Target, a DUF3077 domain-containing protein from Pseudomonas: MNKPLVTTEQKFSDYGSDGERSYVFAVNAGVGGECALNQASDLIASVLDAVKEAAMGKPLQGNQAWLVHHSLASAKAVVDALSSTYQFDDGM
Starting binder, a 90-residue minibinder: MKKSEKEIIAEALEKVDKAKTEEERIEYSIELFIEILPYDDSISEEIVDFFDSVLDAASKLSEESAQKLLKRALQLLEIYIAIKAKKKKQ

Predicted structure:
Amino acid sequence: MNKPLVTTEQKFSDYGSDGERSYVFAVNAGVGGECALNQASDLIASVLDAVKEAAMGKPLQGNQAWLVHHSLASAKAVVDALSSTYQFDDGM
Amino acid sequence: MKKSEKEIIAEALEKVDKAKTEEERIEYSIELFIEILPYDDSISEEIVDFFDSVLDAASKLSEESAQKLLKRALQLLEIYIAIKAKKKKQ
Repeated sequence: MNKPLVTTEQKFSDYGSDGERSYVFAVNAGVGGECALNQASDLIASVLDAVKEAAMGKPLQGNQAWLVHHSLASAKAVVDALSSTYQFDDGM
Repeated sequence: MKKSEKEIIAEALEKVDKAKTEEERIEYSIELFIEILPYDDSISEEIVDFFDSVLDAASKLSEESAQKLLKRALQLLEIYIAIKAKKKKQ
């Protein structure tokens, strides 16, 4: 049985100092599951391109490492934000 | 490659080979890679290529199944990146 998913707000990628959390980014609530999953898939694909270079012995540069980390955190947040709901489009 | 590492790979490959659906095959593969990667990162390139299959499979699954698959794939990718970005051994 297919359960429609929709995002909930999911904060991620904190910029806080050690021991503190400060979030600038969040997944927007209310995004449809197919759209959110496609975006997460695209983010993962982008991370994989960079990671493949590292696997071939080219170390990630500092700014590339940050972009990879942020993209992965974004994808993870999107996937984690998806919530099973009985929200059918039945506005009756 | 150590004996236990070979046994783990062989068991996971057998589970993958006996999987009844592409989704099962991919899930078993993700579980294997999560278990093996901390011990043997020589399979790093195979894992990256494997993710293309994961993303393709997720695009064809129901939303619930795709979410579950991508969650597991992200666990694997997080482990992989932690090994490759923090410290590597050559």

Let's begin with the site. The target offers a largely nonpolar surface built from helices, with Leu37, Ile44, Leu48, Val51, Leu72, Val79 and Leu82 among its greasy residues. Charged and polar residues, including Glu34, Lys52 and His69, sit around them, and loops add Leu5, Pro59, Leu60 and Tyr86.

The binder answers with its third and fourth helices. From helix 3, Val48, Phe51 and Leu55 pack on the target. From helix 4, Leu74 does much of the nonpolar work, while Glu63 and Gln67 mix packing with hydrogen bonds.

Every structure and every outcome here is a model's prediction; nothing has been measured. Each trial is compared with the incumbent, the best design so far.

### Trial 1: positions 63 and 85

We place glutamine in place of Glu63 and glutamic acid in place of Ala85, both on helix 4. The pair is expected to be a stronger binder than the start, and it becomes the incumbent. Glu63 hydrogen-bonds to the target's Leu5 backbone but sits near Glu34, a like charge. Gln63 keeps that bond and its packing on Leu5, Gly33 and Leu37, and also reaches Pro4. Ala85 has no steady contact, whereas Glu85 hydrogen-bonds to His69. Relief of the charge clash at Glu34 probably helps, though the two substitutions are not separated.

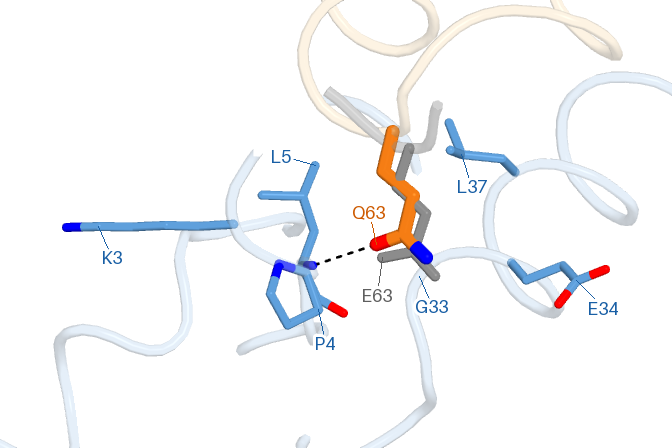
Glutamine in place of Glu63, near the target's Leu5, Gly33, Glu34 and Leu37, with the old side chain gray, the new one orange and target residues blue. Dashes in these pictures mark polar contacts in a single prediction; the text counts only contacts that most of the models share.

### Trial 2: positions 67, 80 and 88

Next come leucine in place of Gln67, phenylalanine in place of Tyr80 and glutamine in place of Lys88. Together they are predicted to bind more strongly, and all three are carried forward. Gln67 packs on the target's Leu5 and hydrogen-bonds to the backbone of Val79 and Leu82. Leu67 gives up those bonds but packs on Leu5, Leu37, Val79 and Leu82. Phe80 keeps Val51 and adds Ala55; Gln88 keeps Pro59 and adds Leu60, with a hydrogen bond to its backbone. A nonpolar side chain at 67 plausibly suits such greasy neighbors, but the credit is shared.

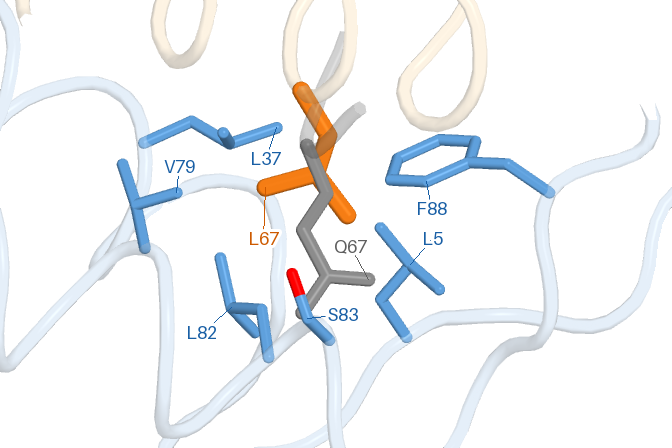
Leucine in place of Gln67, beside the target's Leu5, Leu37, Val79 and Leu82.

### Trial 3: positions 64, 66 and 81

Here we have leucine in place of Glu64, arginine in place of Ala66 and valine in place of Ile81. The model expects a weaker binder, so the incumbent stays. Glu64 hydrogen-bonds to and packs on the target's Tyr86; Leu64 only packs there. Arg66 gains a salt bridge with Glu34 and a hydrogen bond to Asn38, and Val81 holds on to Leu60. Elsewhere, Gln63 loses its hydrogen bond to the Leu5 backbone, which may cost more than the new salt bridge returns.

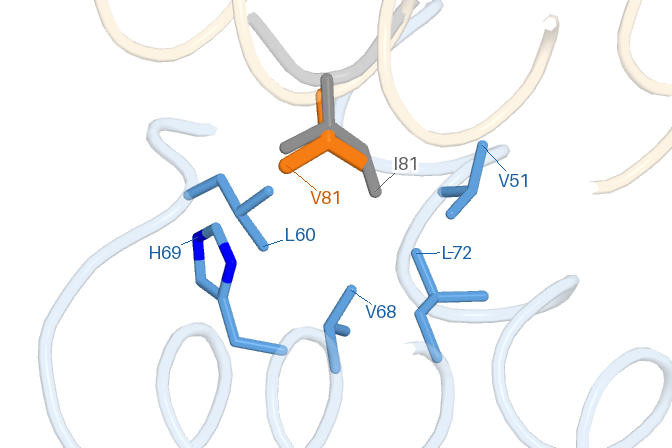
Valine in place of Ile81, near the target's Leu60, His69 and Leu72.

### Trial 4: positions 33, 43 and 70

The substitutions are leucine in place of Phe33, proline in place of Ile43 and valine in place of Leu70. The result is expected to be a far weaker binder, and nothing is kept. Phe33 and Ile43 have no steady contact with the target, while Leu70 lies lightly against Leu37, Ala40, Ser41, Ile44 and Val79. The model cannot place this variant with confidence, so there are no new contacts to read and the cause stays open.

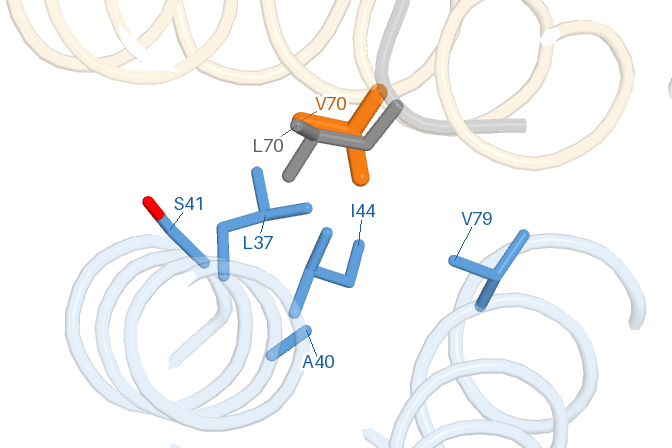
Valine in place of Leu70, near the target's Leu37, Ser41, Ile44 and Val79.

### Trial 5: positions 45, 55 and 71

Now proline in place of Glu45, lysine in place of Leu55 and leucine in place of Lys71. Again the variant is predicted to be much weaker, and again its pose is uncertain. The incumbent remains. In it, Glu45 packs on the target's Lys52, Ala55 and Met56, Leu55 on Ser41, Ile44 and Ala45, and Lys71 on Val79. A charged lysine at 55 would likely sit badly against Ile44 and Ala45, though the other two changes may matter too.

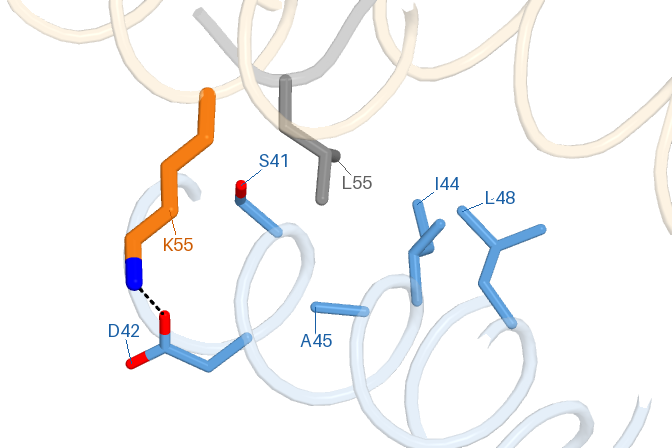
Lysine in place of Leu55, near the target's Ser41, Ile44 and Ala45.

### Trial 6: positions 45, 67 and 88

This trial has lysine in place of Glu45, lysine in place of Leu67 and glutamic acid in place of Gln88. It is expected to be a weaker binder than the incumbent, which is retained. Lys45 keeps only a light touch on the target's Ala55. Lys67 loses Leu37, though it still packs on Leu5, Val79 and Leu82 and hydrogen-bonds to the Leu82 backbone. Glu88 preserves the contacts of Gln88. One likely cost is putting a charge at 67, among nonpolar residues.

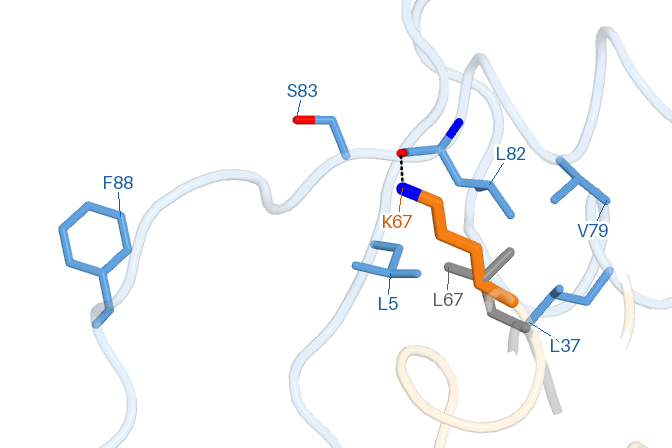
Lysine in place of Leu67, near the target's Leu5, Leu37, Val79 and Leu82.

### Trial 7: positions 44, 45 and 88

We try proline in place of Ser44, tryptophan in place of Glu45 and histidine in place of Gln88. The prediction is a far weaker binder; the incumbent holds. Pro44 still packs on the target's Ala55, but Trp45 keeps only Met56, and His88 loses both Leu60 and the hydrogen bond to its backbone. The whole pose shifts, and Gln63 drops its bond to the Leu5 backbone. The bulk of tryptophan may contribute to that shift, but this trial cannot isolate it.

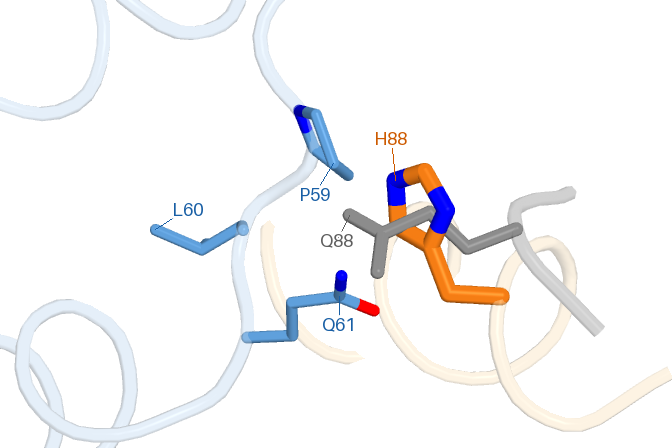
Histidine in place of Gln88, near the target's Pro59 and Leu60.

### Trial 8: positions 64 and 70

Leucine in place of Glu64 returns, now with alanine in place of Leu70. The pair is expected to be a much weaker binder, so neither is adopted. Leu64 still packs on the target's Tyr86 without the hydrogen bond. Ala70 is left with a slight touch on Val79, having lost Leu37, Ala40, Ser41 and Ile44. The smaller side chain probably leaves space unfilled there.

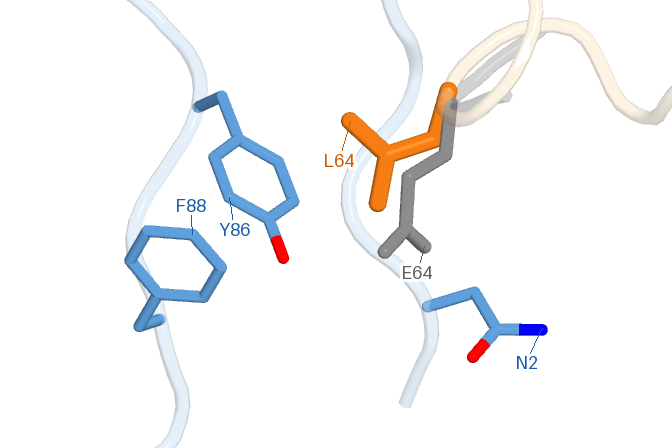
Leucine in place of Glu64, near the target's Asn2 and Tyr86.

### Trial 9: positions 44, 64 and 71

The set is tryptophan in place of Ser44, valine in place of Glu64 and leucine in place of Lys71. It is expected to bind about as well as the incumbent, which therefore stays. Trp44 packs on the target's Ala55 as serine does, Val64 keeps Tyr86 without the hydrogen bond, and Leu71 keeps Val79. Nearby, Lys84 gains hydrogen bonds to the backbone of Ala54 and Lys58, which may offset what is lost.

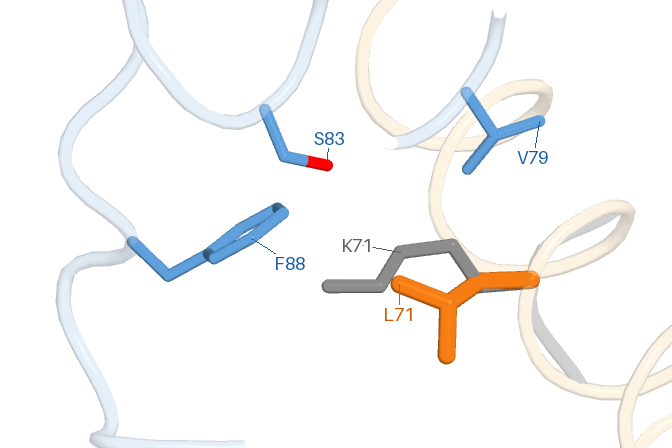
Leucine in place of Lys71, near the target's Val79 and Ser83.

### Trial 10: positions 64, 66 and 85

Glutamine goes in place of Glu64, glutamine in place of Ala66 and aspartic acid in place of Glu85. This variant is predicted to be a weaker binder, and the incumbent is unchanged. Gln64 packs on the target's Asn2 and Tyr86 and hydrogen-bonds to the Lys3 backbone; Gln66 packs on Leu37. Asp85, however, only grazes His69, where Glu85 makes a hydrogen bond. Aspartic acid has the same charge but is shorter, which may explain that loss, if not the whole result.

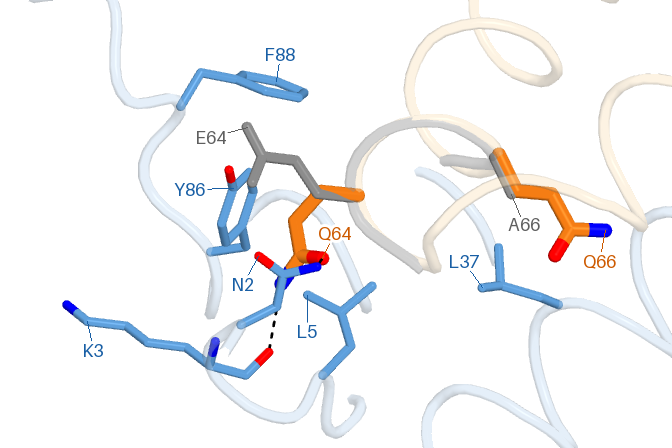
Glutamine in place of both Glu64 and Ala66, near the target's Asn2, Lys3, Leu37 and Tyr86.

### Trial 11: positions 47, 50 and 81

We test methionine in place of Ile47, tyrosine in place of Phe50 and, once more, valine in place of Ile81. This combination is expected to be a stronger binder and becomes the incumbent. Positions 47 and 50 have no steady target contact before or after. Val81 keeps the target's Leu60 and adds His69, while Phe80 gains Ala54 and Phe51 gains Ile44. The contacts fit the gain but don't say which substitution drives it.

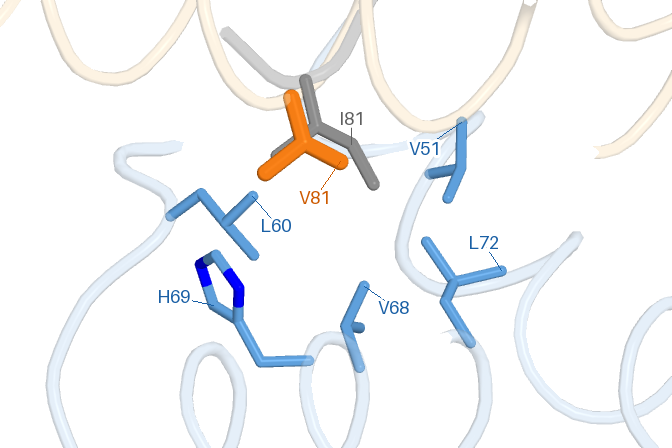
Valine in place of Ile81, near the target's Leu60, Val68, His69 and Leu72.

### Trial 12: positions 45 and 51

On helix 3, leucine stands in place of Glu45 and isoleucine in place of Phe51. The model sees no real difference in binding, so the incumbent is kept. Leu45 packs on the target's Lys52, Ala55 and Met56, just as Glu45 does. Ile51 keeps Leu48 but loses Ile44. Both new side chains are nonpolar, which plausibly lets them keep most of the packing.

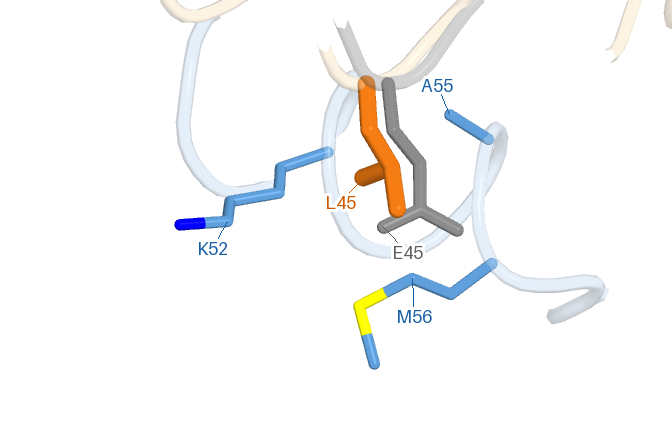
Leucine in place of Glu45, near the target's Lys52, Ala55 and Met56.

### Trial 13: positions 63, 77 and 88

The substitutions are threonine in place of Gln63, valine in place of Leu77 and isoleucine in place of Gln88. A far weaker binder is expected, and all three are dropped. Thr63 still packs on the target's Leu5, Gly33 and Leu37 but loses the hydrogen bond to the Leu5 backbone. Val77 keeps Leu72. Ile88 packs on Pro59, Leu60 and Gln61, yet cannot replace glutamine's hydrogen bond to the Leu60 backbone. Losing both bonds is a likely part of the cost.

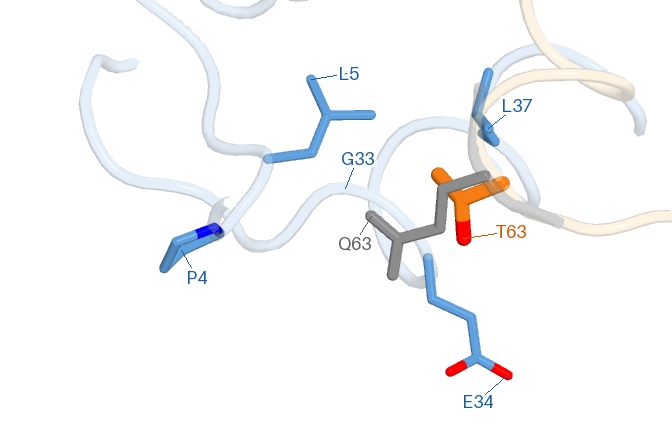
Threonine in place of Gln63, near the target's Leu5, Gly33 and Leu37.

### Trial 14: positions 54, 66 and 70

Arginine replaces both Val54 and Ala66, with valine in place of Leu70. The outcome is a much weaker predicted binder; the incumbent stands. Position 54 has no steady target contact either way. Arg66 packs on the target's Leu37 and hydrogen-bonds to Asn38. Val70 packs on Ile44 and Val79, but the light touches on Leu37, Ala40 and Ser41 go. Valine's smaller size may explain that narrower reach, though not necessarily the whole drop.

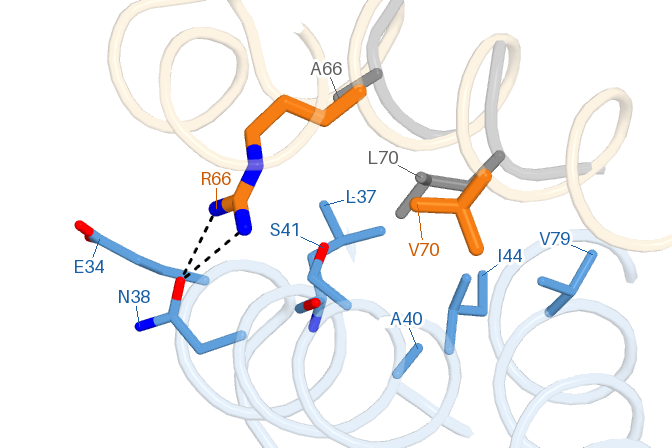
Valine in place of Leu70 and arginine in place of Ala66, near the target's Leu37, Asn38, Ile44 and Val79.

### Trial 15: positions 48 and 64

Isoleucine goes in place of Val48 and glutamine in place of Glu64. Binding is expected to be about the same, and the incumbent remains. Ile48 packs on the target's Val51 and Lys52 exactly as valine does, and Gln64 packs on Tyr86 without the hydrogen bond. Isoleucine and valine are similar nonpolar side chains, which probably explains the unchanged contacts at 48.

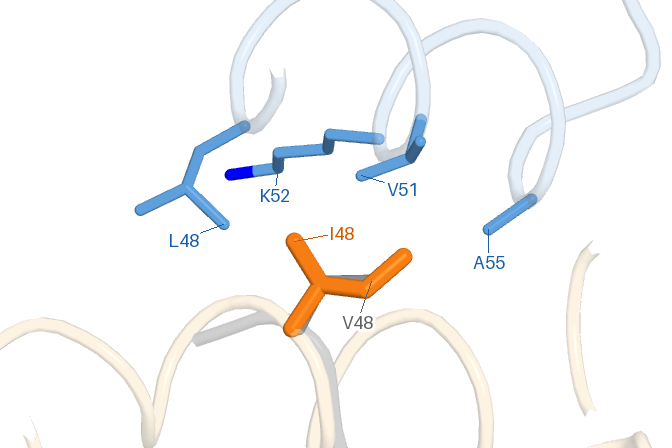
Isoleucine in place of Val48, near the target's Val51 and Lys52.

### Trial 16: positions 45, 64 and 80

We now have aspartic acid in place of Glu45, threonine in place of Glu64 and lysine in place of Phe80. The variant is expected to be a far weaker binder, and the model finds no pose it trusts. The incumbent survives. There, Phe80 packs on the target's Val51, Ala54 and Ala55. A lysine would bring charge to that nonpolar patch, a plausible problem, though the trial doesn't isolate it.

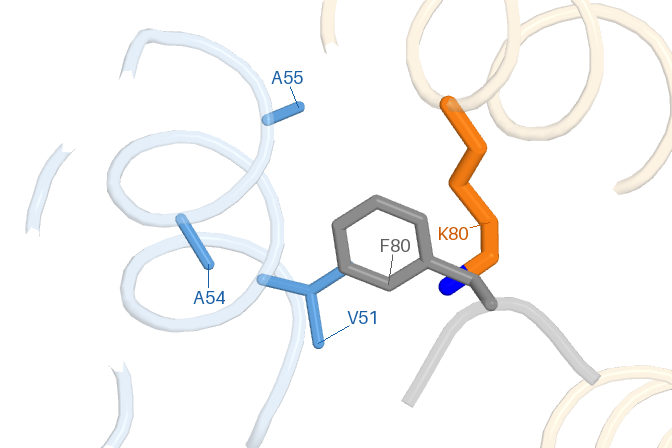
Lysine in place of Phe80, laid onto the earlier design's pose, near the target's Val51, Ala54 and Ala55.

### Trial 17: positions 44 and 48

Leucine stands in place of Ser44 and phenylalanine in place of Val48. The pair is predicted to be a far weaker binder, so the incumbent is untouched. Leu44 keeps the target's Ala55. Phe48 actually touches more, adding Leu48 and Ala55 to Val51 and Lys52, but Glu45 loses all three of its contacts. Phenylalanine's extra size may crowd out its neighbor: more contact at one position need not mean better predicted binding.

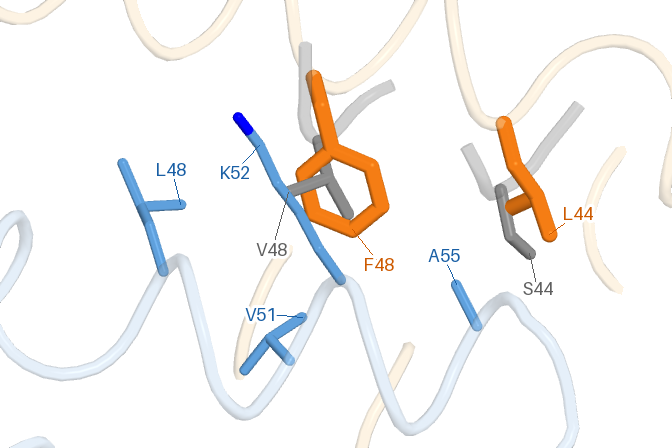
Phenylalanine in place of Val48 and leucine in place of Ser44, near the target's Leu48, Val51, Lys52 and Ala55.

### Trial 18: positions 49, 64 and 71

The set is glutamic acid in place of Asp49, asparagine in place of Glu64 and methionine in place of Lys71. It is expected to bind about as strongly as the incumbent, which is kept. Glu49 only brushes the target's Lys52, where Asp49 forms a salt bridge. Asn64 packs on Tyr86 without the hydrogen bond, and Met71 keeps Val79 but loses the bond to Ser83. These losses would suggest a cost; the contacts don't explain why none is predicted.

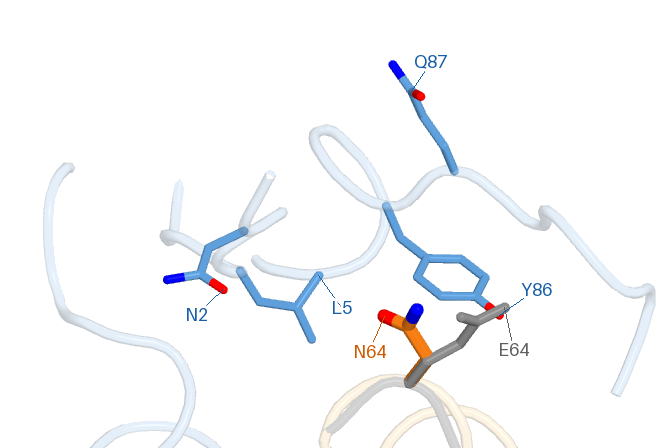
Asparagine in place of Glu64, near the target's Asn2 and Tyr86.

### Trial 19: positions 55 and 70

Phenylalanine goes in place of Leu55 and methionine in place of Leu70. The model expects a weaker binder, and the incumbent stays as it is. Phe55 keeps the target's Ile44 and Ala45 and adds Leu48, while Met70 packs on Ser41 and Ile44. Local packing looks sound, so the contacts leave the drop unexplained.

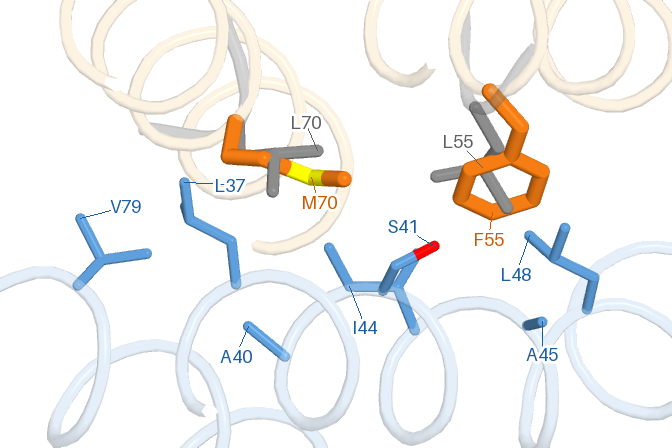
Phenylalanine in place of Leu55 and methionine in place of Leu70, near the target's Ser41, Ile44, Ala45 and Leu48.

### The final design

The overall best is the incumbent from Trial 11, expected to be a far stronger binder than the start: MKKSEKEIIAEALEKVDKAKTEEERIEYSIELFIEILPYDDSISEEMVDYFDSVLDAASKLSQESALKLLKRALQLLEIFVAIKEKKQKQ

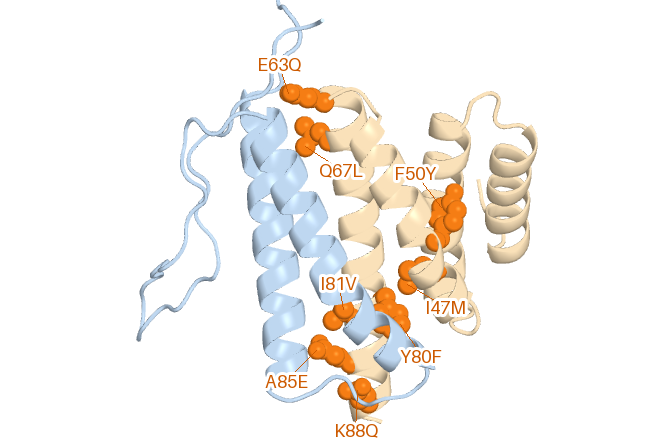
The whole final complex, with the target pale blue, the binder pale orange and the side chains that differ from the start shown as orange spheres.

### What this target wants from a binder

The predictions favor a nonpolar core with selective polar contacts around it. In the core, leucine at 55, 67 and 74 and phenylalanine at 80 face the target's greasy residues. Lysine at 55, 67 or 80 appears only in weaker predicted variants, so charge there is best avoided. Leucine at 70 also looks worth keeping: valine, alanine and methionine all occur in weaker variants, always alongside other changes. At 48, valine or isoleucine seems suitable, while phenylalanine is doubtful.

Around the core, glutamine suits 63, near Glu34 and the Leu5 backbone, and 88, near the Leu60 backbone. Glutamic acid at 85 can reach His69. Position 45 accepts glutamic acid or leucine, but proline, lysine, tryptophan and aspartic acid all come with weaker predictions. Position 64 is more forgiving: valine, glutamine and asparagine each appear in a variant that holds level, so its hydrogen bond to Tyr86 seems dispensable.

Most substitutions travel in groups, so these are preferences, not proofs. Valine at 81 makes the point, appearing in one weaker variant and one stronger one: judge a side chain with its neighbors, and test it alone when you can.